# Reading a nanobody interface, one substitution at a time

The target is a phage-related protein from Actinomycetota, or possibly one domain of it.

Target sequence: MRGNEKPIRWVGSALDDLRDLPGDAQTDLGYQLDRVQQGLDPDDWKAMKEVGAGCREIRVRTPDGAFRTFYVARFGEVVYVLHCFQKKTQKTSKSDIDLGRRRYKAADAHAKEK

Starting nanobody, numbered sequentially along the chain: EVQLVESGGGLVQPGGSLRLSCAASGFNFIILGMSWVRQAPGKGLEWVATIRAFSNKTDYVDSVKGRFTISRDNAKKSLYLQMNSLRAEDTAVYYCAAGGVGGVVPTTEFDYRGQGTLVTVSS

In silico complex, binder last:
Amino acid sequence: MRGNEKPIRWVGSALDDLRDLPGDAQTDLGYQLDRVQQGLDPDDWKAMKEVGAGCREIRVRTPDGAFRTFYVARFGEVVYVLHCFQKKTQKTSKSDIDLGRRRYKAADAHAKEK
Amino acid sequence: EVQLVESGGGLVQPGGSLRLSCAASGFNFIILGMSWVRQAPGKGLEWVATIRAFSNKTDYVDSVKGRFTISRDNAKKSLYLQMNSLRAEDTAVYYCAAGGVGGVVPTTEFDYRGQGTLVTVSS
């Protein structure tokens, strides 16, 4: 168990981002993050190179809408969660992408110091 | 406001049992791993047990294995520690804690921690 699981690190206020979403979105995104910790892929995901190399977007849909989590797990032994948000249009907003980029840089720096 | 409120501590004789409870509010309980940590008089914090979110897998410090059982009730947003065969060395303030960097290794780094409940094991 211990050697097969990666811990989660919430970059900046990413845990607050998740907590701001409706409860069912929190549960569904959390379930997908638990899969990532176990070394599995999320059930539905997309590469997010515009945020950074190796960044992925977890994709879930609930009755309340479409929800996303940016994460990166390829820097080392940690799953870095960068941002959690509701996708309100077909295109991910610039503010969400920009926040993801800033936190990606922070995660990259943290991983290189380890 | 996040709150973790421990209860169930008290004075018990060696060999006795206690059941600690922790009531959680202000966050989505089911998405975080939950732990008990303790601090004996004059000592630092010691991790005691963790129960993971979703999988409900548990892990314990060696000194309590076979005597303590951690459990959670997601519907009641509650965490429990059943402590049996108590020893004087178990005397400590016990804290409920949520989250942290993974549920992976013994750790005392958590996103949230309560104020604690005192357990005294003494004749």

Every structure and outcome described here is computed rather than measured.

## Side chains across the three CDR loops

Does the D111I candidate, altered in the binder's CDR3, lose affinity for the target? No, predicted affinity is about the same. Trading an acid for a branched hydrocarbon is a big chemical change, but neither version can be placed reliably on the target, so there are no contacts to compare. The starting design remains the incumbent, the best design so far and the one on which the next substitution is made.

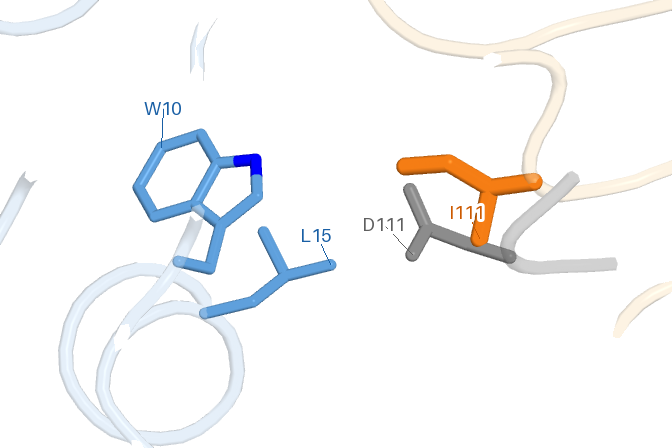
D111I is shown with target W10 and L15, with the old side chain in gray, the new one in orange and the target's residues in blue. Only one of the repeated predictions is pictured each time, with dashes for its possible hydrogen bonds; the description keeps to bonds found in a majority of the models.

Does N28T, in CDR1, gain or lose affinity? It is predicted to lose it. Threonine is still polar, but it is shorter than asparagine and lacks the amide. With the binding geometry uncertain both before and after, we cannot tie the loss to a particular contact. N28 stays.

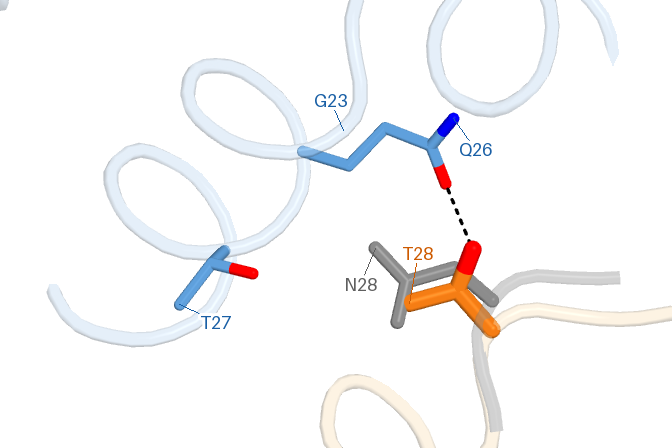
N28T is shown beside target G23, Q26 and T27.

How does F54L, in CDR2, alter the interaction between binder and target? The modelled interaction is diminished. Leucine keeps the hydrophobic character and gives up the flat aromatic ring. Perhaps the ring matters, although neither design settles into a position that would let us check. We keep F54.

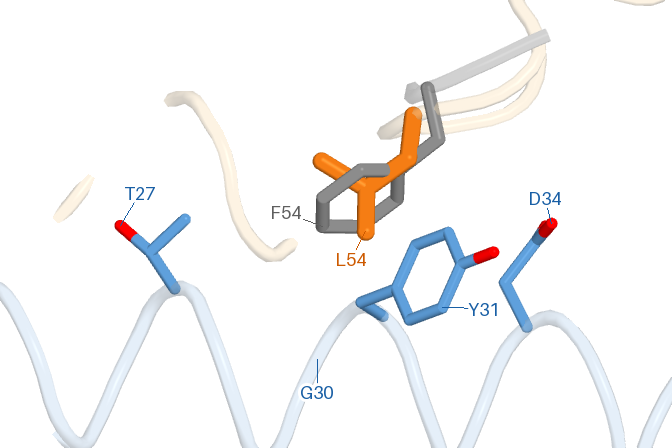
F54L is shown with target T27, G30, Y31 and D34.

Now judge I31L, in CDR1: does binding drop? Yes, predicted binding drops. These side chains are isomers that differ in where they branch, which suggests that shape counts here. Again there is no dependable complex to inspect, and the incumbent stands.

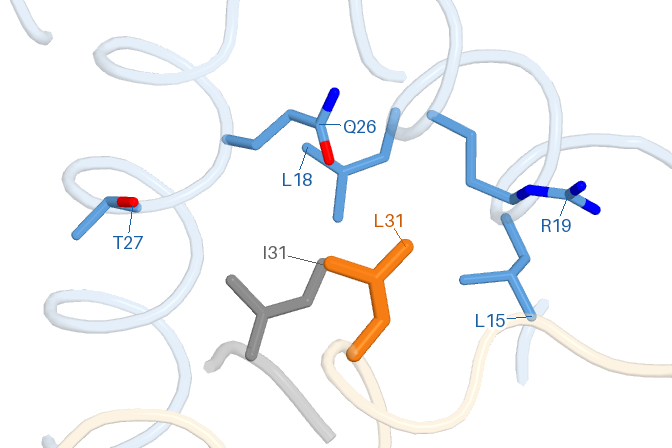
I31L is shown among target L15, L18, R19, Q26 and T27.

Can F54V be regarded as beneficial for engaging the target? No, it is predicted to be detrimental. The binder's placement is still unresolved, but two smaller aliphatic residues have now fallen short of phenylalanine. We may infer that hydrophobicity alone is not enough at binder position 54.

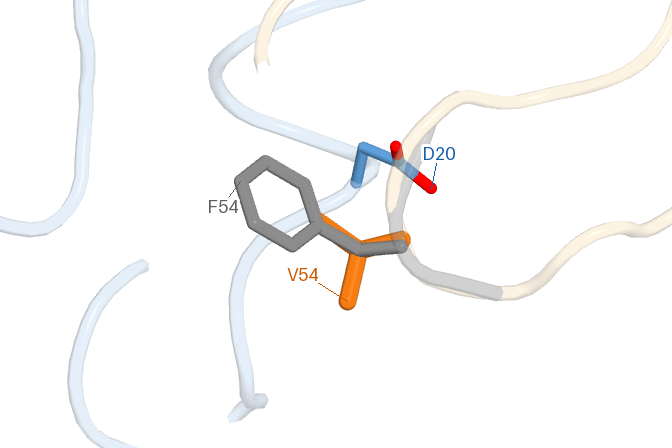
F54V is shown with target D20, the old binder laid onto the new pose.

Does L32F, in CDR1, weaken binding? No, it greatly strengthens predicted binding, and the nanobody now takes up a well-defined position on the target. Yet the new ring only grazes the target's L15, hardly enough to explain so large a gain. The larger side chain may instead brace the binder's own loops in a shape that fits the target, though that is an inference. L32F is carried forward in the new incumbent.

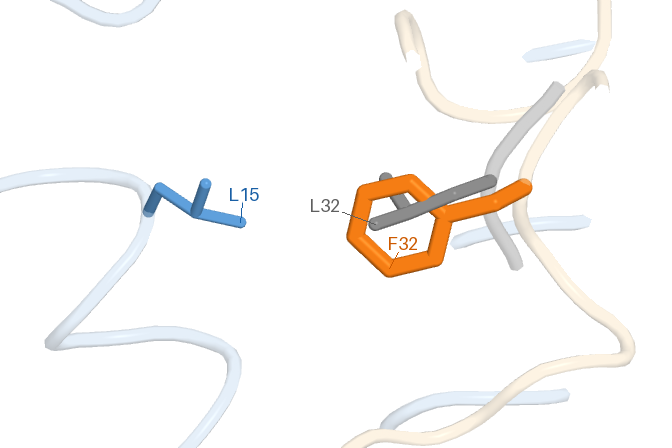
L32F is shown next to target L15.

## CDR1 and CDR3 along the target's helix

Does the I31S candidate lose affinity? Yes, a great deal of predicted affinity is lost. In the incumbent, I31 rests against T27 and G30 on a helix of the target. Glycine has no side chain, so it leaves a shallow patch that a hydrophobic group can cover. Serine is probably too small and polar for that job, and the candidate no longer has a reliable placement.

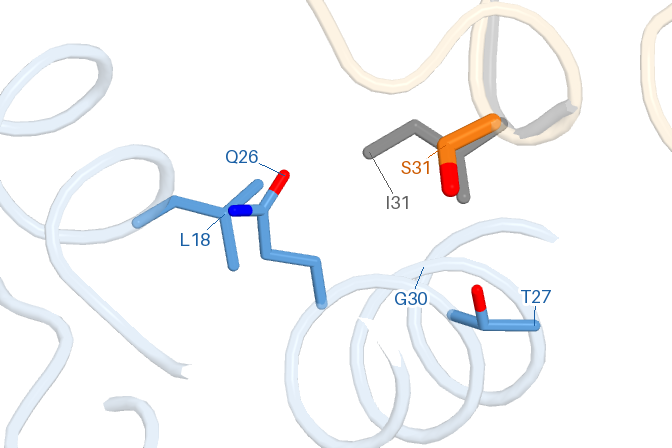
I31S is laid onto the earlier design's pose, with target L18, Q26, T27 and G30.

Does G103E, in CDR3, gain or lose affinity? It loses heavily in the prediction. The binder's G103 makes a backbone hydrogen bond to the target's Q37, and with glutamate there the whole arrangement becomes uncertain. A backbone bond depends on the path the loop takes, and glycine permits turns that other residues resist. Added bulk or charge could also be responsible.

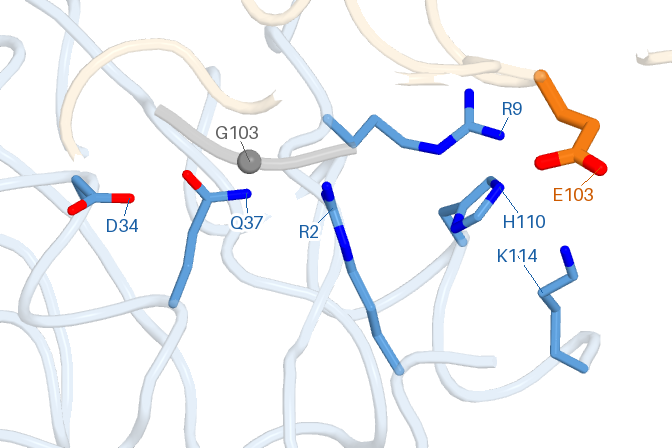
G103E is laid onto the earlier design's pose, with target residues including R9, D34 and Q37.

How does V101S, in the same loop, alter the interaction? The computed interaction is sharply diminished. The incumbent's V101 nestles against the target's W10 and G30, whereas serine merely brushes the target's P7 and the binder shifts position. A compact hydrophobic group seems to suit the space between that tryptophan and the helix much better than a hydroxyl does.

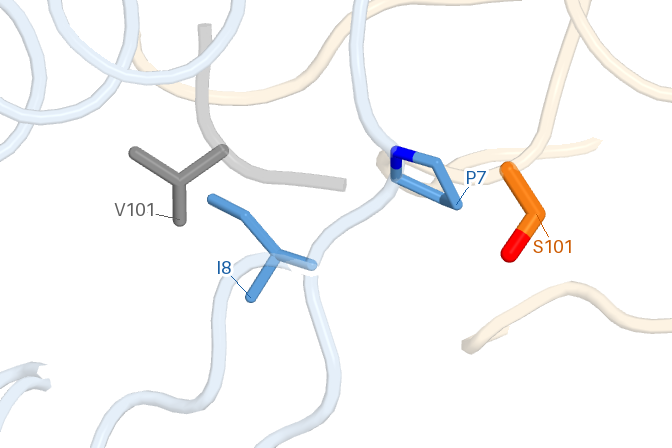
V101S is shown with target P7 and I8, the old binder laid onto the new pose.

Back in CDR1, judge I31T: does binding drop? Yes, predicted binding drops steeply. Isoleucine's packing against target T27 and G30 gives way to a complex too uncertain to read. Threonine shares isoleucine's branch point but is smaller and polar. Taken with serine, and with leucine in the starting design, this suggests that the position needs both isoleucine's hydrophobic bulk and its shape.

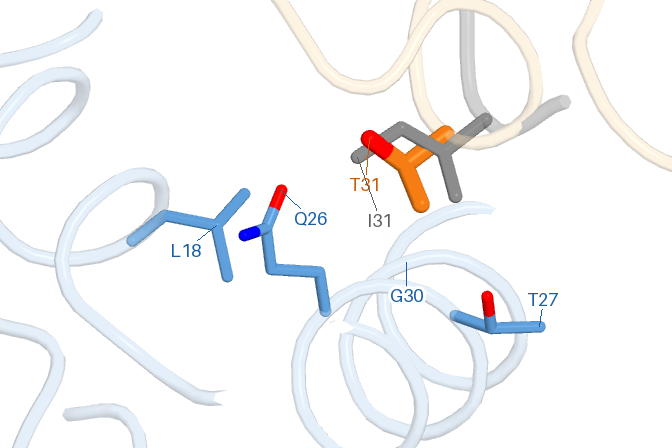
I31T is shown with target L18, Q26, T27 and G30.

Can G103D, in CDR3, be regarded as beneficial? No, it is predicted to be severely detrimental. Where glycine made its backbone bond to target Q37, aspartate leaves no trustworthy binding geometry. Shortening the acid therefore does not rescue it. Since both replacements add a negative charge as well as a side chain, we cannot separate repulsion from crowding or loop strain. The incumbent still carries only L32F.

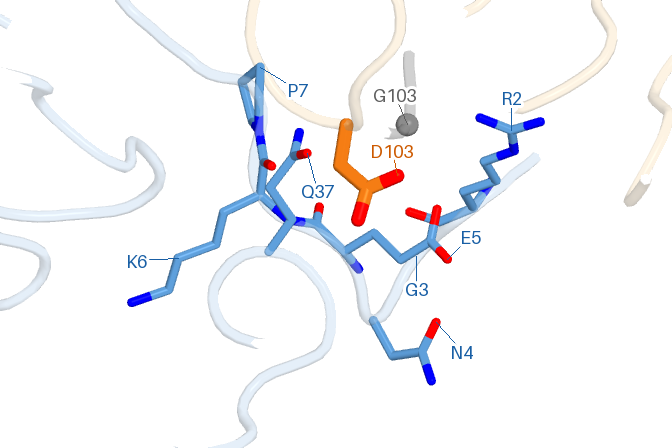
G103D is laid onto the earlier design's pose, with target residues including E5, K6, P7 and Q37.

## The flanks of the site, around target D34 and L15

Does S55R, in CDR2, weaken binding? No, it strengthens it in the model. Serine has no consistent partner on the target, while arginine forms salt bridges with the target's E5 and D34 and lies against its Q38. A long, positively charged side chain is well suited to reaching a pair of acids. The binder's R52 gives up its own salt bridge to target D34, but the exchange appears worthwhile. S55R is kept, making the incumbent L32F/S55R.

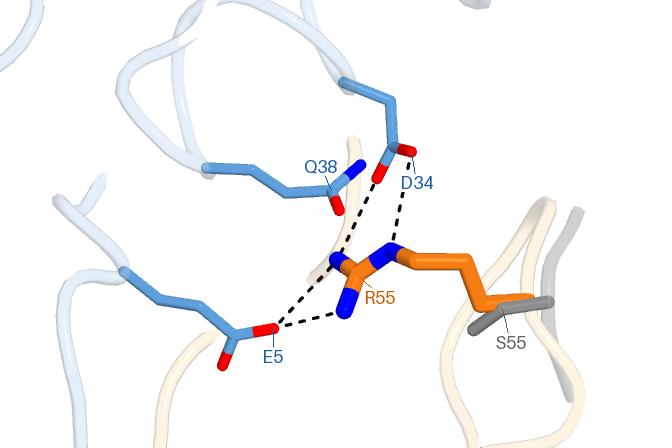
S55R is shown with target E5, D34 and Q38.

Does the D111V candidate, altered in CDR3, lose affinity? Yes, predicted affinity is lost. Both aspartate and valine lean on the target's L15, and one might expect valine to be the better neighbor for a leucine. Elsewhere, however, binder I31 loses its packing with target G30, and binder V104 loses its packing with target P7. The cost may thus lie in how the loops sit. Isoleucine made little difference here in the poorly placed starting design, so we cannot claim a general penalty for hydrophobic residues. D111 stays.

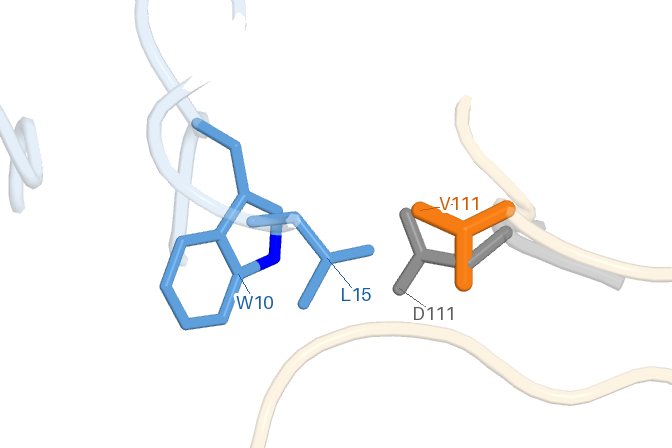
D111V is shown beside target W10 and L15.

One residue along, does Y112W gain or lose affinity? Neither; computed affinity is essentially unchanged. Tyrosine only skims the target's L15 and R19, whereas the broader tryptophan packs against both, and binder I30 picks up contact with target T27. The added packing brings no clear benefit, for reasons the contacts do not reveal. The incumbent keeps its tyrosine.

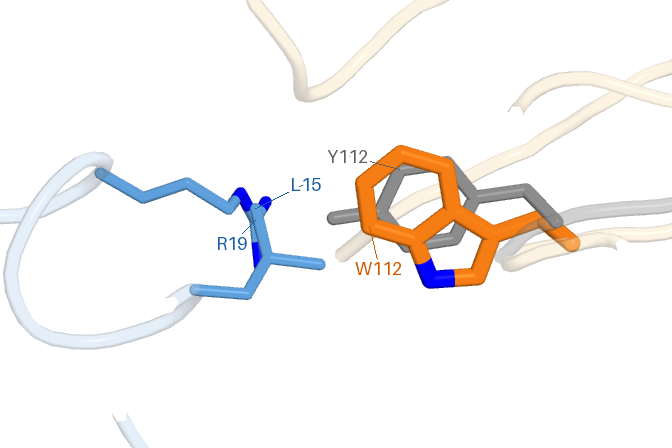
Y112W is shown with target L15 and R19.

How does G26E, at the start of CDR1, alter the interaction? The predicted interaction is enhanced. Both glycine and glutamate make a backbone hydrogen bond to the target's R19, so the direct contacts do not account for the gain. A negative charge in the neighborhood of that arginine might help, as might a less flexible backbone, but no new salt bridge appears. The incumbent becomes G26E/L32F/S55R.

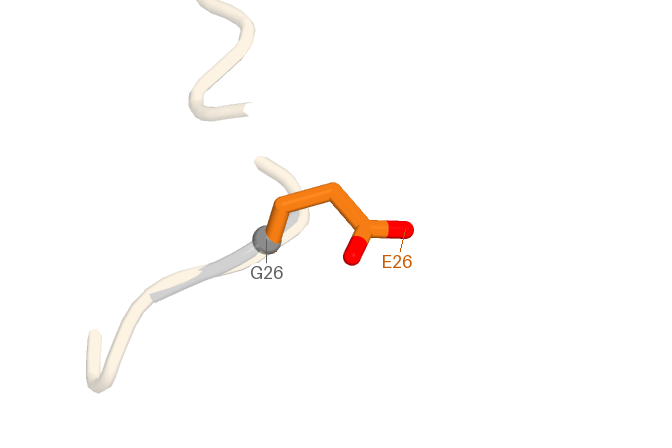
G26E is shown with no target residue close enough to be drawn.

## The target's N-terminal loop and the helix at G23

Judge R52G, in CDR2: does binding drop? Yes, modelled binding drops. The binder's R52 forms a salt bridge with the target's E5, and glycine makes no lasting contact in its place. The binder shifts, so that its V101 gains packing with target W10 and G30 while its I31 exchanges target G30 for Q26. Those adjustments apparently fail to repay the lost charge pair, even with the binder's R55 present. We keep R52.

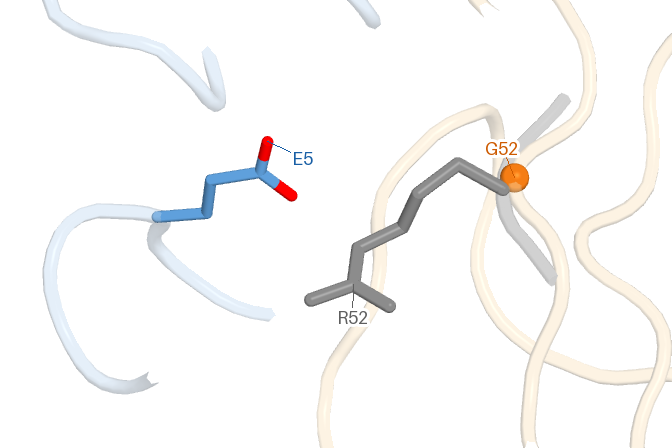
R52G is shown near target E5.

Can G102Y, in CDR3, be regarded as beneficial? No, it is predicted to be strongly detrimental. Glycine makes only glancing contact with the target's E5 and Q37, and tyrosine does find a surface to rest on at the target's P7. But binder V101 loses its backbone hydrogen bond to target Q37, and binder N28 loses its hydrogen bond to the backbone of target G23. The bulky ring plausibly disturbs the fit as far away as CDR1. G102 stays.

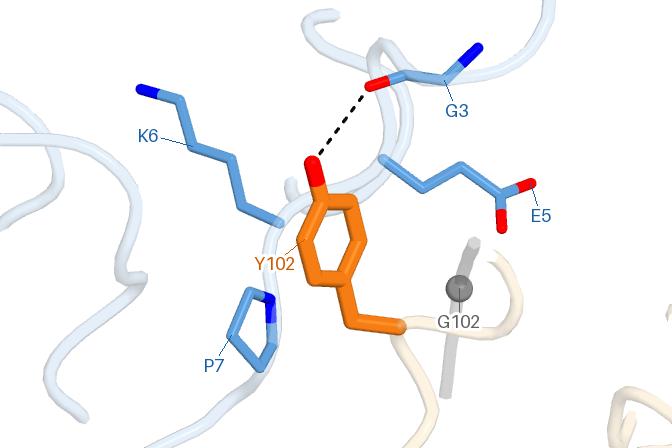
G102Y is shown with target G3, E5, K6 and P7.

Does N28Y, in CDR1, weaken binding? Yes, predicted binding is far weaker. Asparagine hydrogen-bonds to the backbone of the target's G23 and to its T27, while lying against its Q26. Tyrosine preserves the T27 bond and the Q26 contact but only presses against G23. Meanwhile binder I31 leaves target T27 and G30 for Q26. The small amide seems to fit this end of the helix in a way the large ring cannot, and the earlier loss with threonine is consistent with a specific preference for asparagine. The substitution is not kept.

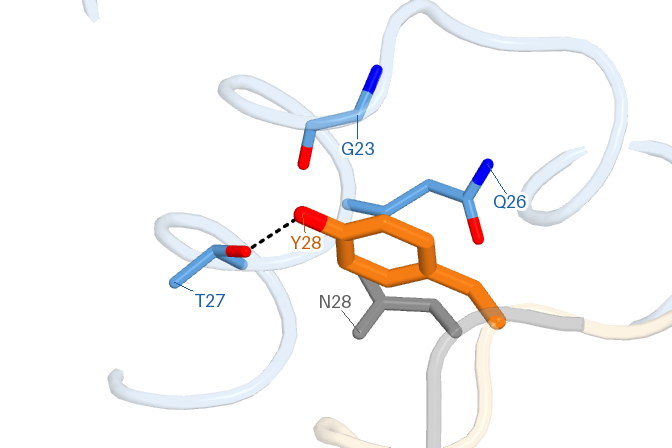
N28Y is shown beside target G23, Q26 and T27.

## The interface as a whole

The best design overall is G26E/L32F/S55R. It is predicted to bind far better than the starting nanobody, and its interface is modelled with confidence.

Its sequence is: EVQLVESGGGLVQPGGSLRLSCAASEFNFIIFGMSWVRQAPGKGLEWVATIRAFRNKTDYVDSVKGRFTISRDNAKKSLYLQMNSLRAEDTAVYYCAAGGVGGVVPTTEFDYRGQGTLVTVSS

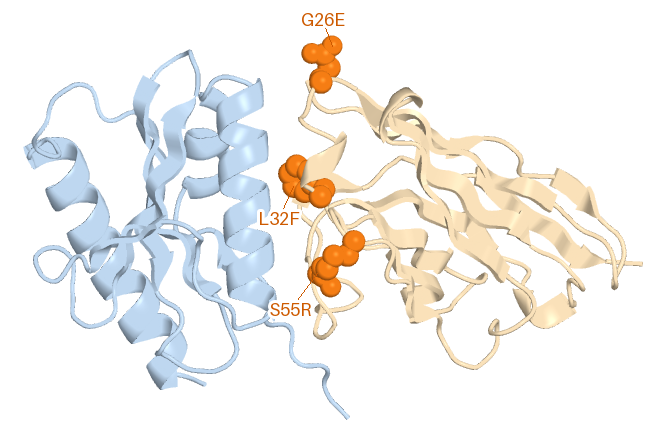
The whole final complex is shown with the target in pale blue, the binder in pale orange and the side chains of G26E/L32F/S55R as orange spheres.

What, then, does this target want from a binder? Along the target helix from G23 to Q38, the predictions favor closely fitted shapes. The binder supplies a small amide at 28 for hydrogen bonds to target G23 and T27, isoleucine at 31 over target T27 and G30, and an aromatic ring at 54 across target G30, Y31 and D34. Binder I30 adds packing against target T27. Phenylalanine at binder position 32 brings the largest predicted gain despite making little contact itself.

Around that core, the predictions favor complementary charge. Arginines at binder positions 52 and 55 meet target E5, with R55 also reaching target D34. Glutamate is preferred to glycine at binder position 26, although its bond to target R19 is through the backbone. Binder D111 hydrogen-bonds to target W10 and rests on target L15, while binder Y112 hydrogen-bonds to target R19, with tryptophan an about equal alternative. Binder E109 pairs with target R9 and binder V104 covers target P7, but no candidate tests those positions.

In the middle of CDR3, the predictions favor valine at 101, which in the final design packs against target Q37 and bonds to it through the backbone, followed by glycines at 102 and 103. They argue against small polar residues at binder positions 31 and 101, a bulky ring at 28 or 102, an acid at 103, smaller aliphatic residues at 54, valine at 111 and removal of the arginine at 52. They also disfavor new packing that comes at the expense of the hydrogen bonds and close fit along the target's helix.